Scientist: The target is a flagellar FlbD family protein from the PVC group, with this sequence: MIICSDLHGRPLYINPDLLERIEVTPDTQLIFVNGKRMYVTESPETIVERVIEYRRRTGPYGTVPVWRNESLPSDENPNKE

The starting minibinder is: SRFAYLKRIIRALIPMLEGLARGEAEQPEEDLKEYAVERLRRAIREDPDARRRARRMRRYLRRAERAVKNGGLEDVIRFFKDVLRDLN

In silico complex, binder last:
């Protein structure tokens, strides 16, 4: 989720994975993949920055260490054949 | 051209309100109508030609407020279209 502000300054929590595009007509509107629209006070540039930061925090390097996944040698050397 | 900035804002507000009439907005209708009037008020303050015509602009704003209060969404859309035509 990213935080945006509605037209009264109240917080909106937006799932960036559902955003299709951003338009400015006359101010920022978020257009979702289902065709619905929300008008927010942040600039498009600010929204993009927040989406990038969201992706960094939720990317493949989150809380799960890569070396602990199925690539470890335990799969290569079972005790039983 | 005269009222260039004001006309640009009004041209953008009309499709927004028409989209609301089609059910495209995820926000309350009253919030978007109120925003449209406030955005008009701000555009009037920012347009140099509009600042020089304060009495005319005040009449537009009164009409906008009446359309929101007494009319439906279609009345608000018609108001903005009428104003855009009047500014040409």
């Amino acid at each position: 989720m990213i935080i945006c502000s509605d037209l009264h300054g109240r917080p909106l929590y937006i799932n960036p994975d559902l955003l299709e595009r951003i338009e400015v007509t006359p101010d920022t509107q978020l257009i979702f993949v289902n065709g619905k629209r929300m008008y927010v006070t942040e600039s498009p540039e600010t929204i993009v920055e927040r989406v990038i930061e969201y992706r960094r925090r939720t990317g493949p390097y989150g809380t799960v260490p890569v070396w602990r996944n199925e690539s470890l040698p335990s799969d290569e050397n079972p005790n039983k054949e | 051209s005269r009222f260039a900035y004001l006309k640009r804002i009004i041209r953008a507000l009309i499709p927004m309100l028409e989209g609301l009439a089609r059910g495209e907005a995820e926000q309350p209708e009253e919030d978007l109508k109120e925003y449209a009037v406030e955005r008009l008020r701000r555009a009037i303050r920012e347009d140099p030609d509009a600042r020089r015509r304060a009495r005319r602009m005040r009449r537009y704003l009164r009409r906008a407020e009446r359309a929101v209060k007494n009319g439906g969404l279609e009345d608000v859309i018609r108001f903005f279209k009428d104003v855009l035509r009047d500014l040409n």

The complexes are computer models, and every binding outcome is predicted from them rather than measured.

The binder's loop residue Gln27 lies against the target's Met38 and Tyr39 and hydrogen bonds to the Tyr39 backbone. Does Gln27Tyr weaken binding?

Colleague: Yes, it is predicted to. The mutant has no reliable docked arrangement, so its contacts are unknown. A bulky ring may be unable to fit where the amide meets the target's backbone.

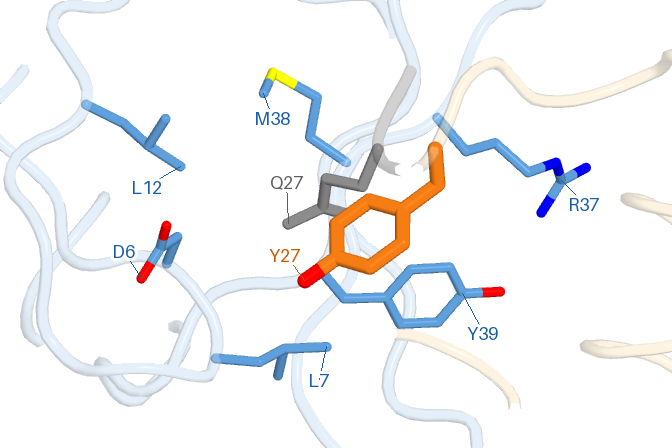
Gln27Tyr overlaid on the parent's pose near the target's Met38 and Tyr39, with the old side chain gray, the new one orange and target residues blue. Here and below, any dashes link polar atoms that lie close in one sampled model; a bond that most other predictions lack is treated as absent in the text.

Scientist: Ile9, in the binder's first helix, only grazes the target's Pro26. What does Ile9Leu do to the strength of the complex?

Colleague: It weakens it in the prediction, and the binder's placement becomes uncertain. So faint an original contact does little to explain that.

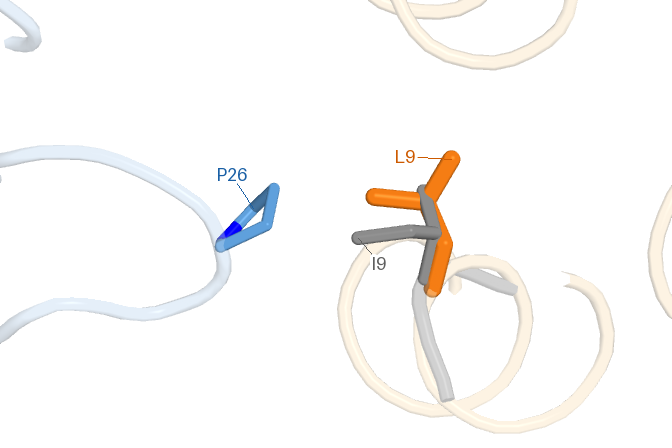
Ile9Leu beside the target's Pro26.

Scientist: The binder's loop residue Gly23 hydrogen bonds through its backbone to the target's Lys36. Might Gly23Trp be expected to bind more poorly?

Colleague: Yes, poorer binding is expected, with no trustworthy pose. Glycine allows backbone angles that other residues resist, and the loop may need them to reach the target's strand.

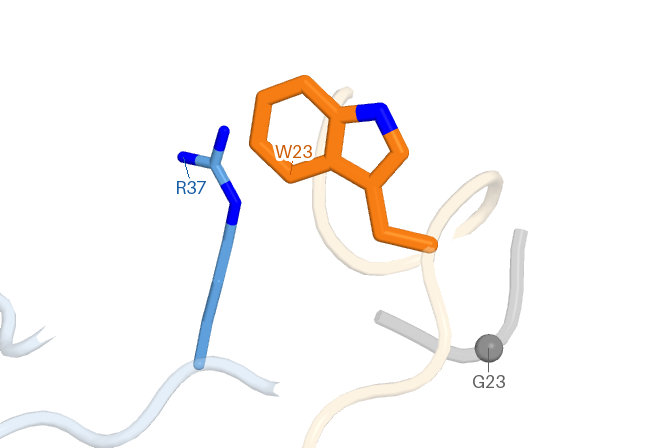
Gly23Trp near the target's Arg37.

Scientist: Tyr35, in the binder's second helix, rests on the target's Leu7 and Asp27 and hydrogen bonds to that aspartate. How should Tyr35Phe rank against the parent sequence?

Colleague: Below it in predicted binding, and the model cannot place it with confidence. Phenylalanine lacks only the hydroxyl, which suggests that the hydrogen bond to the target's Asp27 matters.

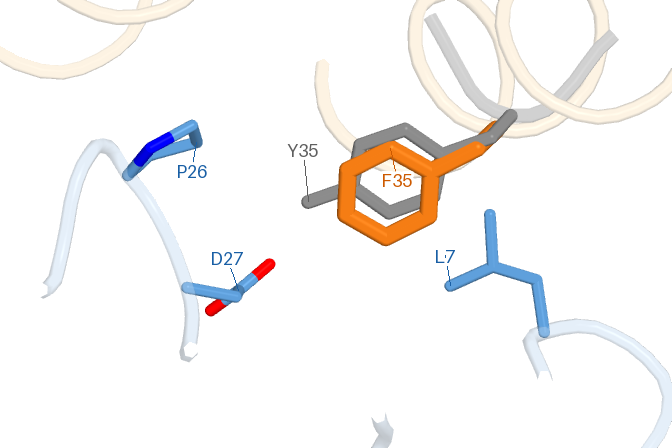
Tyr35Phe with the target's Leu7, Pro26 and Asp27.

Scientist: Take the binder's Gln27 again, with its packing on the target's Met38 and Tyr39 and its bond to the Tyr39 backbone. Is complex formation favoured or disfavoured by Gln27Asn?

Colleague: Strongly favoured, the prediction says. Asparagine keeps those contacts with a shorter side chain. The binder's Glu26 now leans on the target's Arg37 and the binder's Leu32 on the target's Leu7, though the binder's Glu24 loses its salt bridge to Arg37. A shorter, less flexible amide may seat the loop more snugly. This mutant becomes the parent sequence.

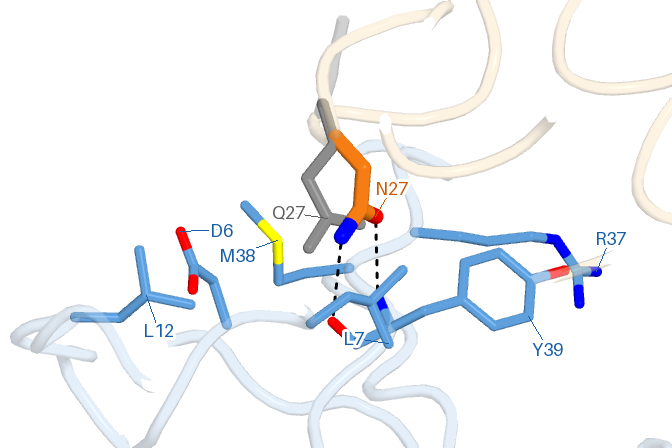
Gln27Asn with the target's Leu7, Arg37, Met38 and Tyr39.

Scientist: Arg42, in the binder's second helix, forms a salt bridge with the target's Asp27. How would you characterise the effect of Arg42His?

Colleague: Unfavourable: modelled binding suffers. Histidine makes no lasting contact with the target, probably because it is too short and too seldom charged to replace arginine.

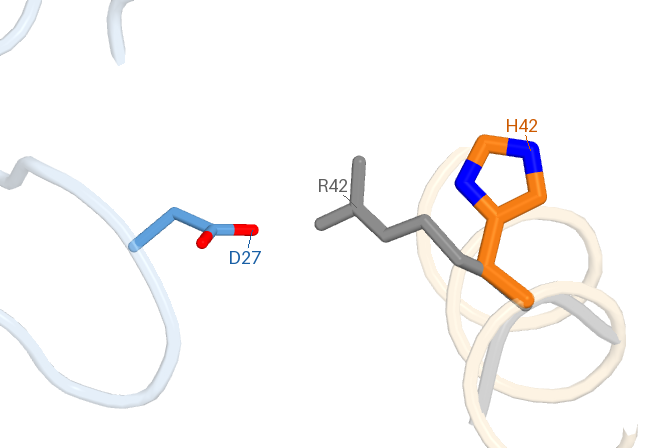
Arg42His near the target's Asp27.

Scientist: The binder's Asn27 packs against the target's Met38 and Tyr39 and bonds to the Tyr39 backbone. Does Asn27Ala weaken binding?

Colleague: Yes, greatly, according to the prediction. Alanine holds none of those contacts. The binder's Glu26 gains a salt bridge to the target's Lys36 but stops packing on Arg37. The position seems to need an amide that can reach the target's backbone, preferably a compact one.

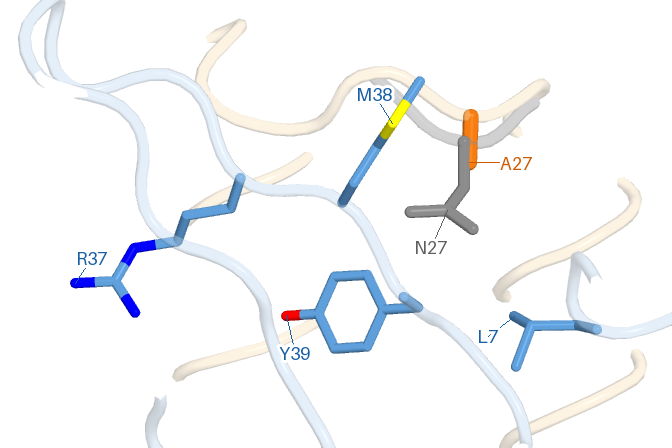
Asn27Ala with the target's Leu7, Arg37, Met38 and Tyr39.

Scientist: Ala64, in the binder's fourth helix, has no steady contact with the target. What does Ala64Leu do to the strength of the complex?

Colleague: It is predicted to strengthen it. Leucine makes no steady contact either, so the interface offers no explanation. It might improve the binder's own packing, but that is a guess. The swap joins Asn27 in the parent sequence.

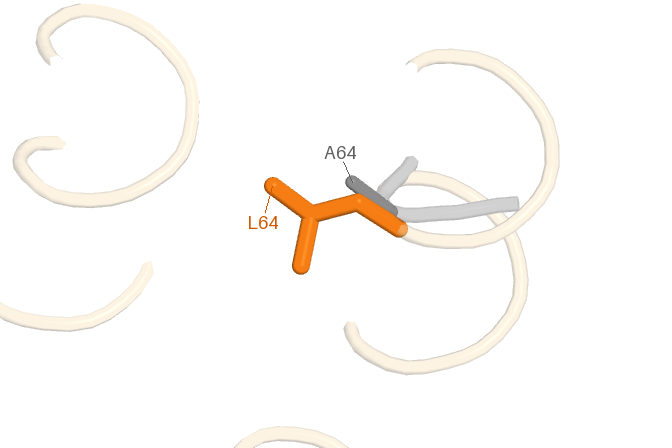
Ala64Leu, with no target residue close enough to be drawn.

Scientist: In this parent sequence, the binder's Ile9 still just brushes the target's Pro26. Might Ile9Leu be expected to bind more poorly in this background?

Colleague: Yes, poorer binding is expected here too. Leucine packs against the target's Pro26, as does the binder's Tyr35, but the salt bridge from the binder's Arg42 to the target's Asp27 disappears. The altered side-chain shape may nudge the helices out of their preferred position.

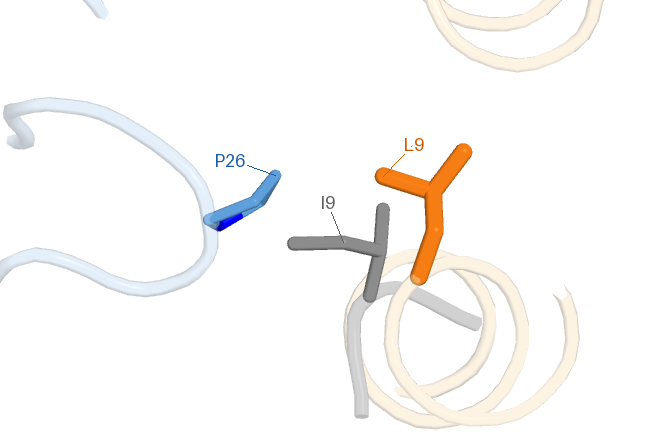
Ile9Leu in the updated parent sequence, beside the target's Pro26.

Scientist: Arg39, in the binder's second helix, lies against the target's Asp27 and forms a salt bridge with it. Where should Arg39Ile rank against the parent sequence?

Colleague: Far below it in predicted binding, with no dependable pose. Isoleucine cannot pair with a carboxylate, so the loss of that charge pairing is the likely cause.

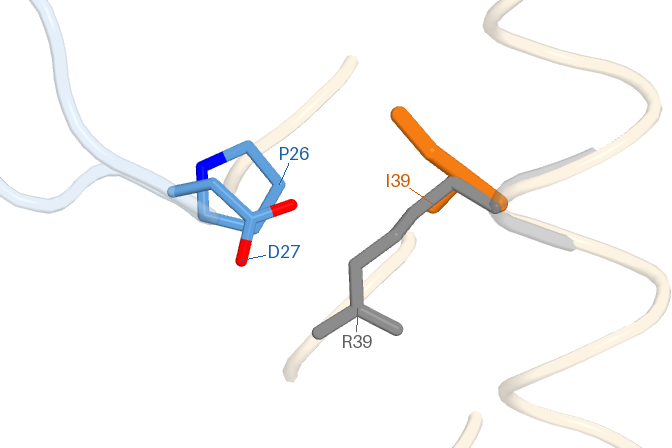
Arg39Ile overlaid on the parent's pose, with the target's Pro26 and Asp27.

Scientist: Is complex formation favoured or disfavoured by Ile9Met, at the binder position that skims the target's Pro26?

Colleague: Heavily disfavoured in the model. Methionine does pack on that proline, so the contacts don't account for the drop. Since leucine also fares worse, isoleucine's branching near the backbone may suit the packing around this helix.

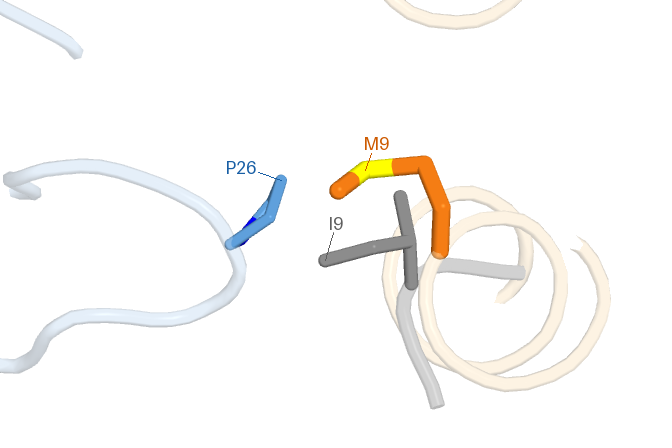
Ile9Met beside the target's Pro26.

Scientist: The binder's loop residue Glu26 touches the target's Lys36, Arg37 and Met38, and its backbone hydrogen bonds to that of Arg37. How would you characterise Glu26Arg?

Colleague: Neutral: predicted binding is about the same. Arginine keeps these contacts and also reaches the target's Phe32. Tolerating a charge reversal suggests that the position works mainly through its backbone and the packing of a long side chain. The parent sequence keeps glutamate.

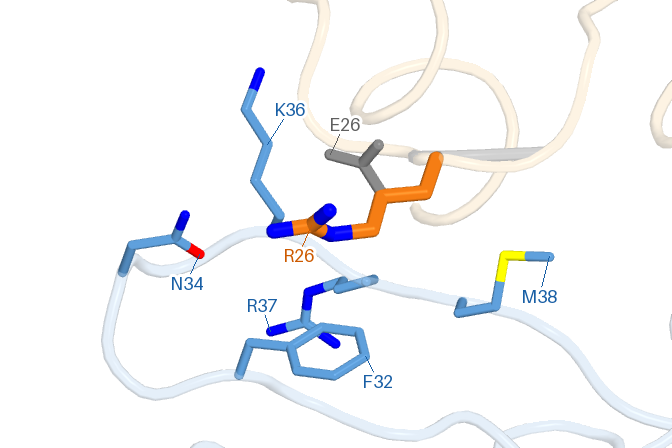
Glu26Arg with the target's Phe32, Lys36, Arg37 and Met38.

Scientist: Glu34, in the binder's second helix, hydrogen bonds to the target's His8. Does Glu34Arg weaken binding?

Colleague: Yes, that is the prediction. Arginine still hydrogen bonds to the histidine and even packs against it, so the contacts alone don't explain the result. A positive charge may be less welcome on a face of the target that includes Arg10.

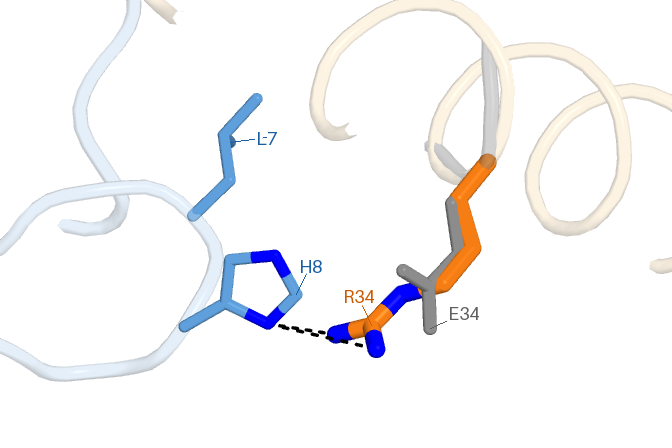
Glu34Arg with the target's Leu7 and His8.

Scientist: Ala12, in the binder's first helix, sits against the target's Thr25 and Pro26. What does Ala12Val do to the strength of the complex?

Colleague: It weakens it sharply in the model. Valine touches the same residues, but the binder's Leu32 leaves the target's Leu7, and the binder's Arg42 loses its salt bridge to the target's Asp27. The extra bulk probably wedges the helix away from the target's loop.

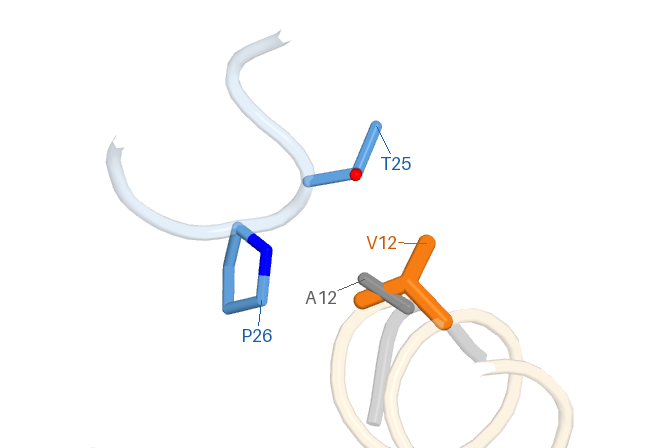
Ala12Val against the target's Thr25 and Pro26.

Scientist: With Ala12Phe, an aromatic ring replaces that same binder methyl beside the target's Thr25 and Pro26. Might this mutant be expected to bind more poorly?

Colleague: Yes, much poorer binding is expected, and no convincing pose emerges. Taken with valine, this suggests there is room only for a very small side chain.

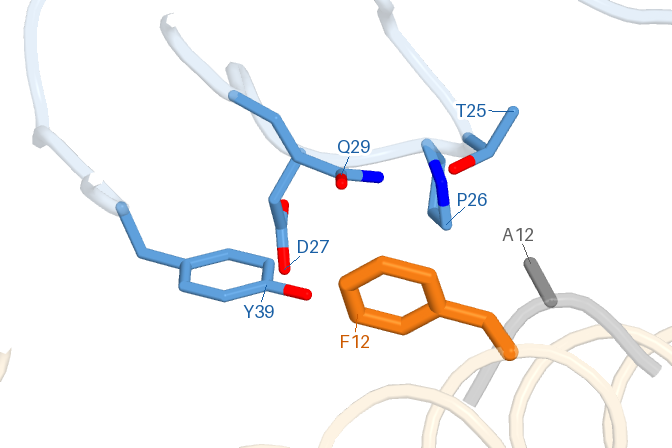
Ala12Phe near the target's Thr25, Pro26, Asp27, Gln29 and Tyr39.

Scientist: The binder's loop residue Ala25 makes only glancing contact with the target's Arg37. How should Ala25Tyr rank against the parent sequence?

Colleague: Far above it in predicted binding. Tyrosine packs against the target's Gln29, Arg37 and Tyr39 and hydrogen bonds to Gln29. The binder's Tyr35 also gains contact with the target's Tyr39, while the binder's Glu26 and Leu32 stop packing on the target's Arg37 and Leu7, respectively. The ring probably covers strand surface that alanine leaves bare, with its hydroxyl suiting the polar glutamine. The parent sequence takes on this swap.

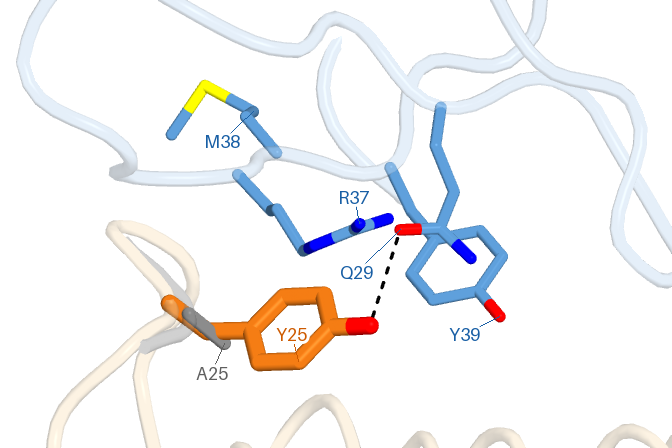
Ala25Tyr with the target's Gln29, Arg37, Met38 and Tyr39.

Scientist: Met16, in the binder's first helix, rests on the target's Tyr39. Is complex formation favoured or disfavoured by Met16Leu?

Colleague: Disfavoured, going by the prediction. Leucine still meets that ring, but the binder's Tyr25 no longer packs on the target's Gln29. Flexible, unbranched methionine may fit better among these aromatic neighbours.

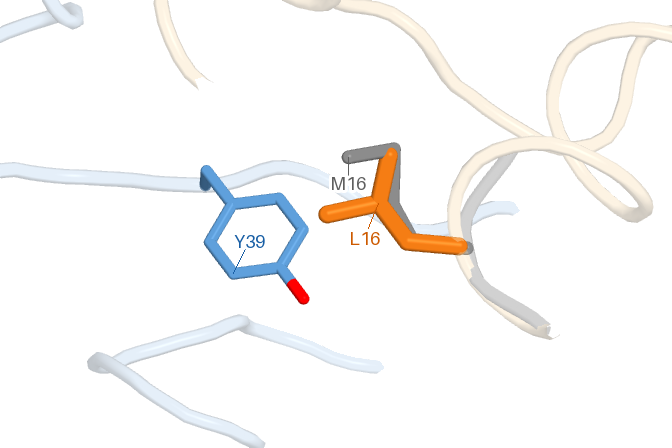
Met16Leu beside the target's Tyr39.

Scientist: Leu32, in the binder's second helix, also packs against the target's Tyr39. How would you characterise Leu32Pro?

Colleague: Very unfavourable: computed binding falls steeply, and the pose is left unresolved. Proline lacks both leucine's reach and a backbone NH, so it probably gives up the packing and distorts the helix.

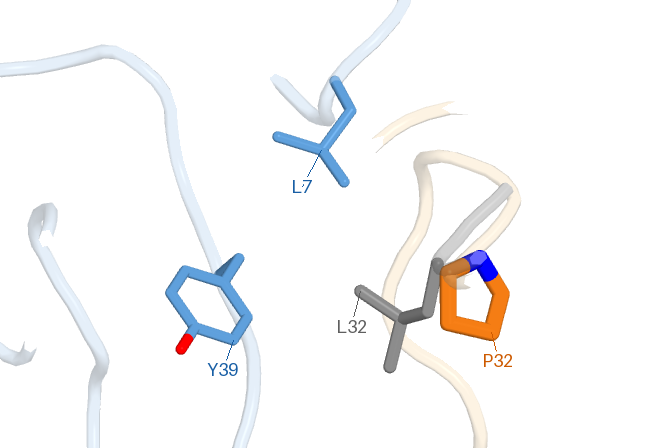
Leu32Pro overlaid on the parent's pose, with the target's Leu7 and Tyr39.

Scientist: Which design comes out best overall?

Colleague: The one carrying Ala25Tyr, Gln27Asn and Ala64Leu. It is predicted to bind far better than the starting design, with a confidently modelled interface. Its sequence is: SRFAYLKRIIRALIPMLEGLARGEYENPEEDLKEYAVERLRRAIREDPDARRRARRMRRYLRRLERAVKNGGLEDVIRFFKDVLRDLN

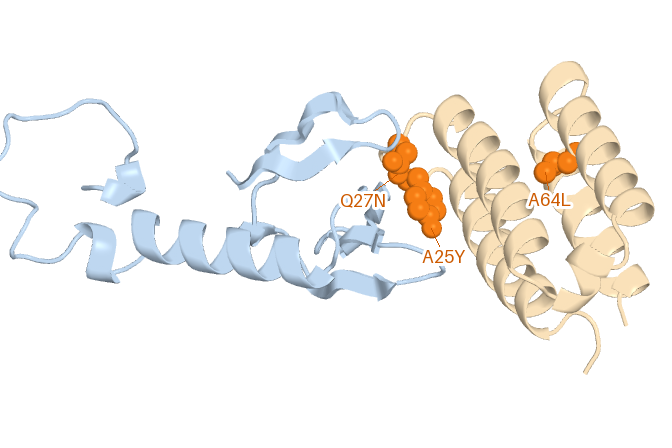
The whole final complex, with the target pale blue, the binder pale orange and the side chains that differ from the start as orange spheres.

Scientist: What does this target want from a binder?

Colleague: The predictions favour a loop running along the target's strand from Lys36 to Tyr39, held by backbone hydrogen bonds from binder positions 23, 24 and 26. In that loop they favour glycine at 23, tyrosine at 25 to cover the strand, and a short amide at 27. Position 26 accepts glutamate or arginine.

From the binder's helices, they favour Met16 and Leu32 against the target's Tyr39, and the Tyr35 hydroxyl, Arg39 and Arg42 around the target's Asp27. Facing the target's Pro26, binder position 12 does best as alanine and position 9 as isoleucine. The binder's Glu34 suits the target's His8, and its Asp31 pairs with the target's Arg10, though it also sits near the like-charged Asp6. Away from the interface, leucine is preferred to alanine at binder position 64.

The models argue against bulk at binder positions 12, 23 and 27, a positive charge at 34, proline at 32, and removing the polar groups that meet the target's Asp27 or its Tyr39 backbone. An added contact alone does not ensure better predicted binding, especially when it disturbs others.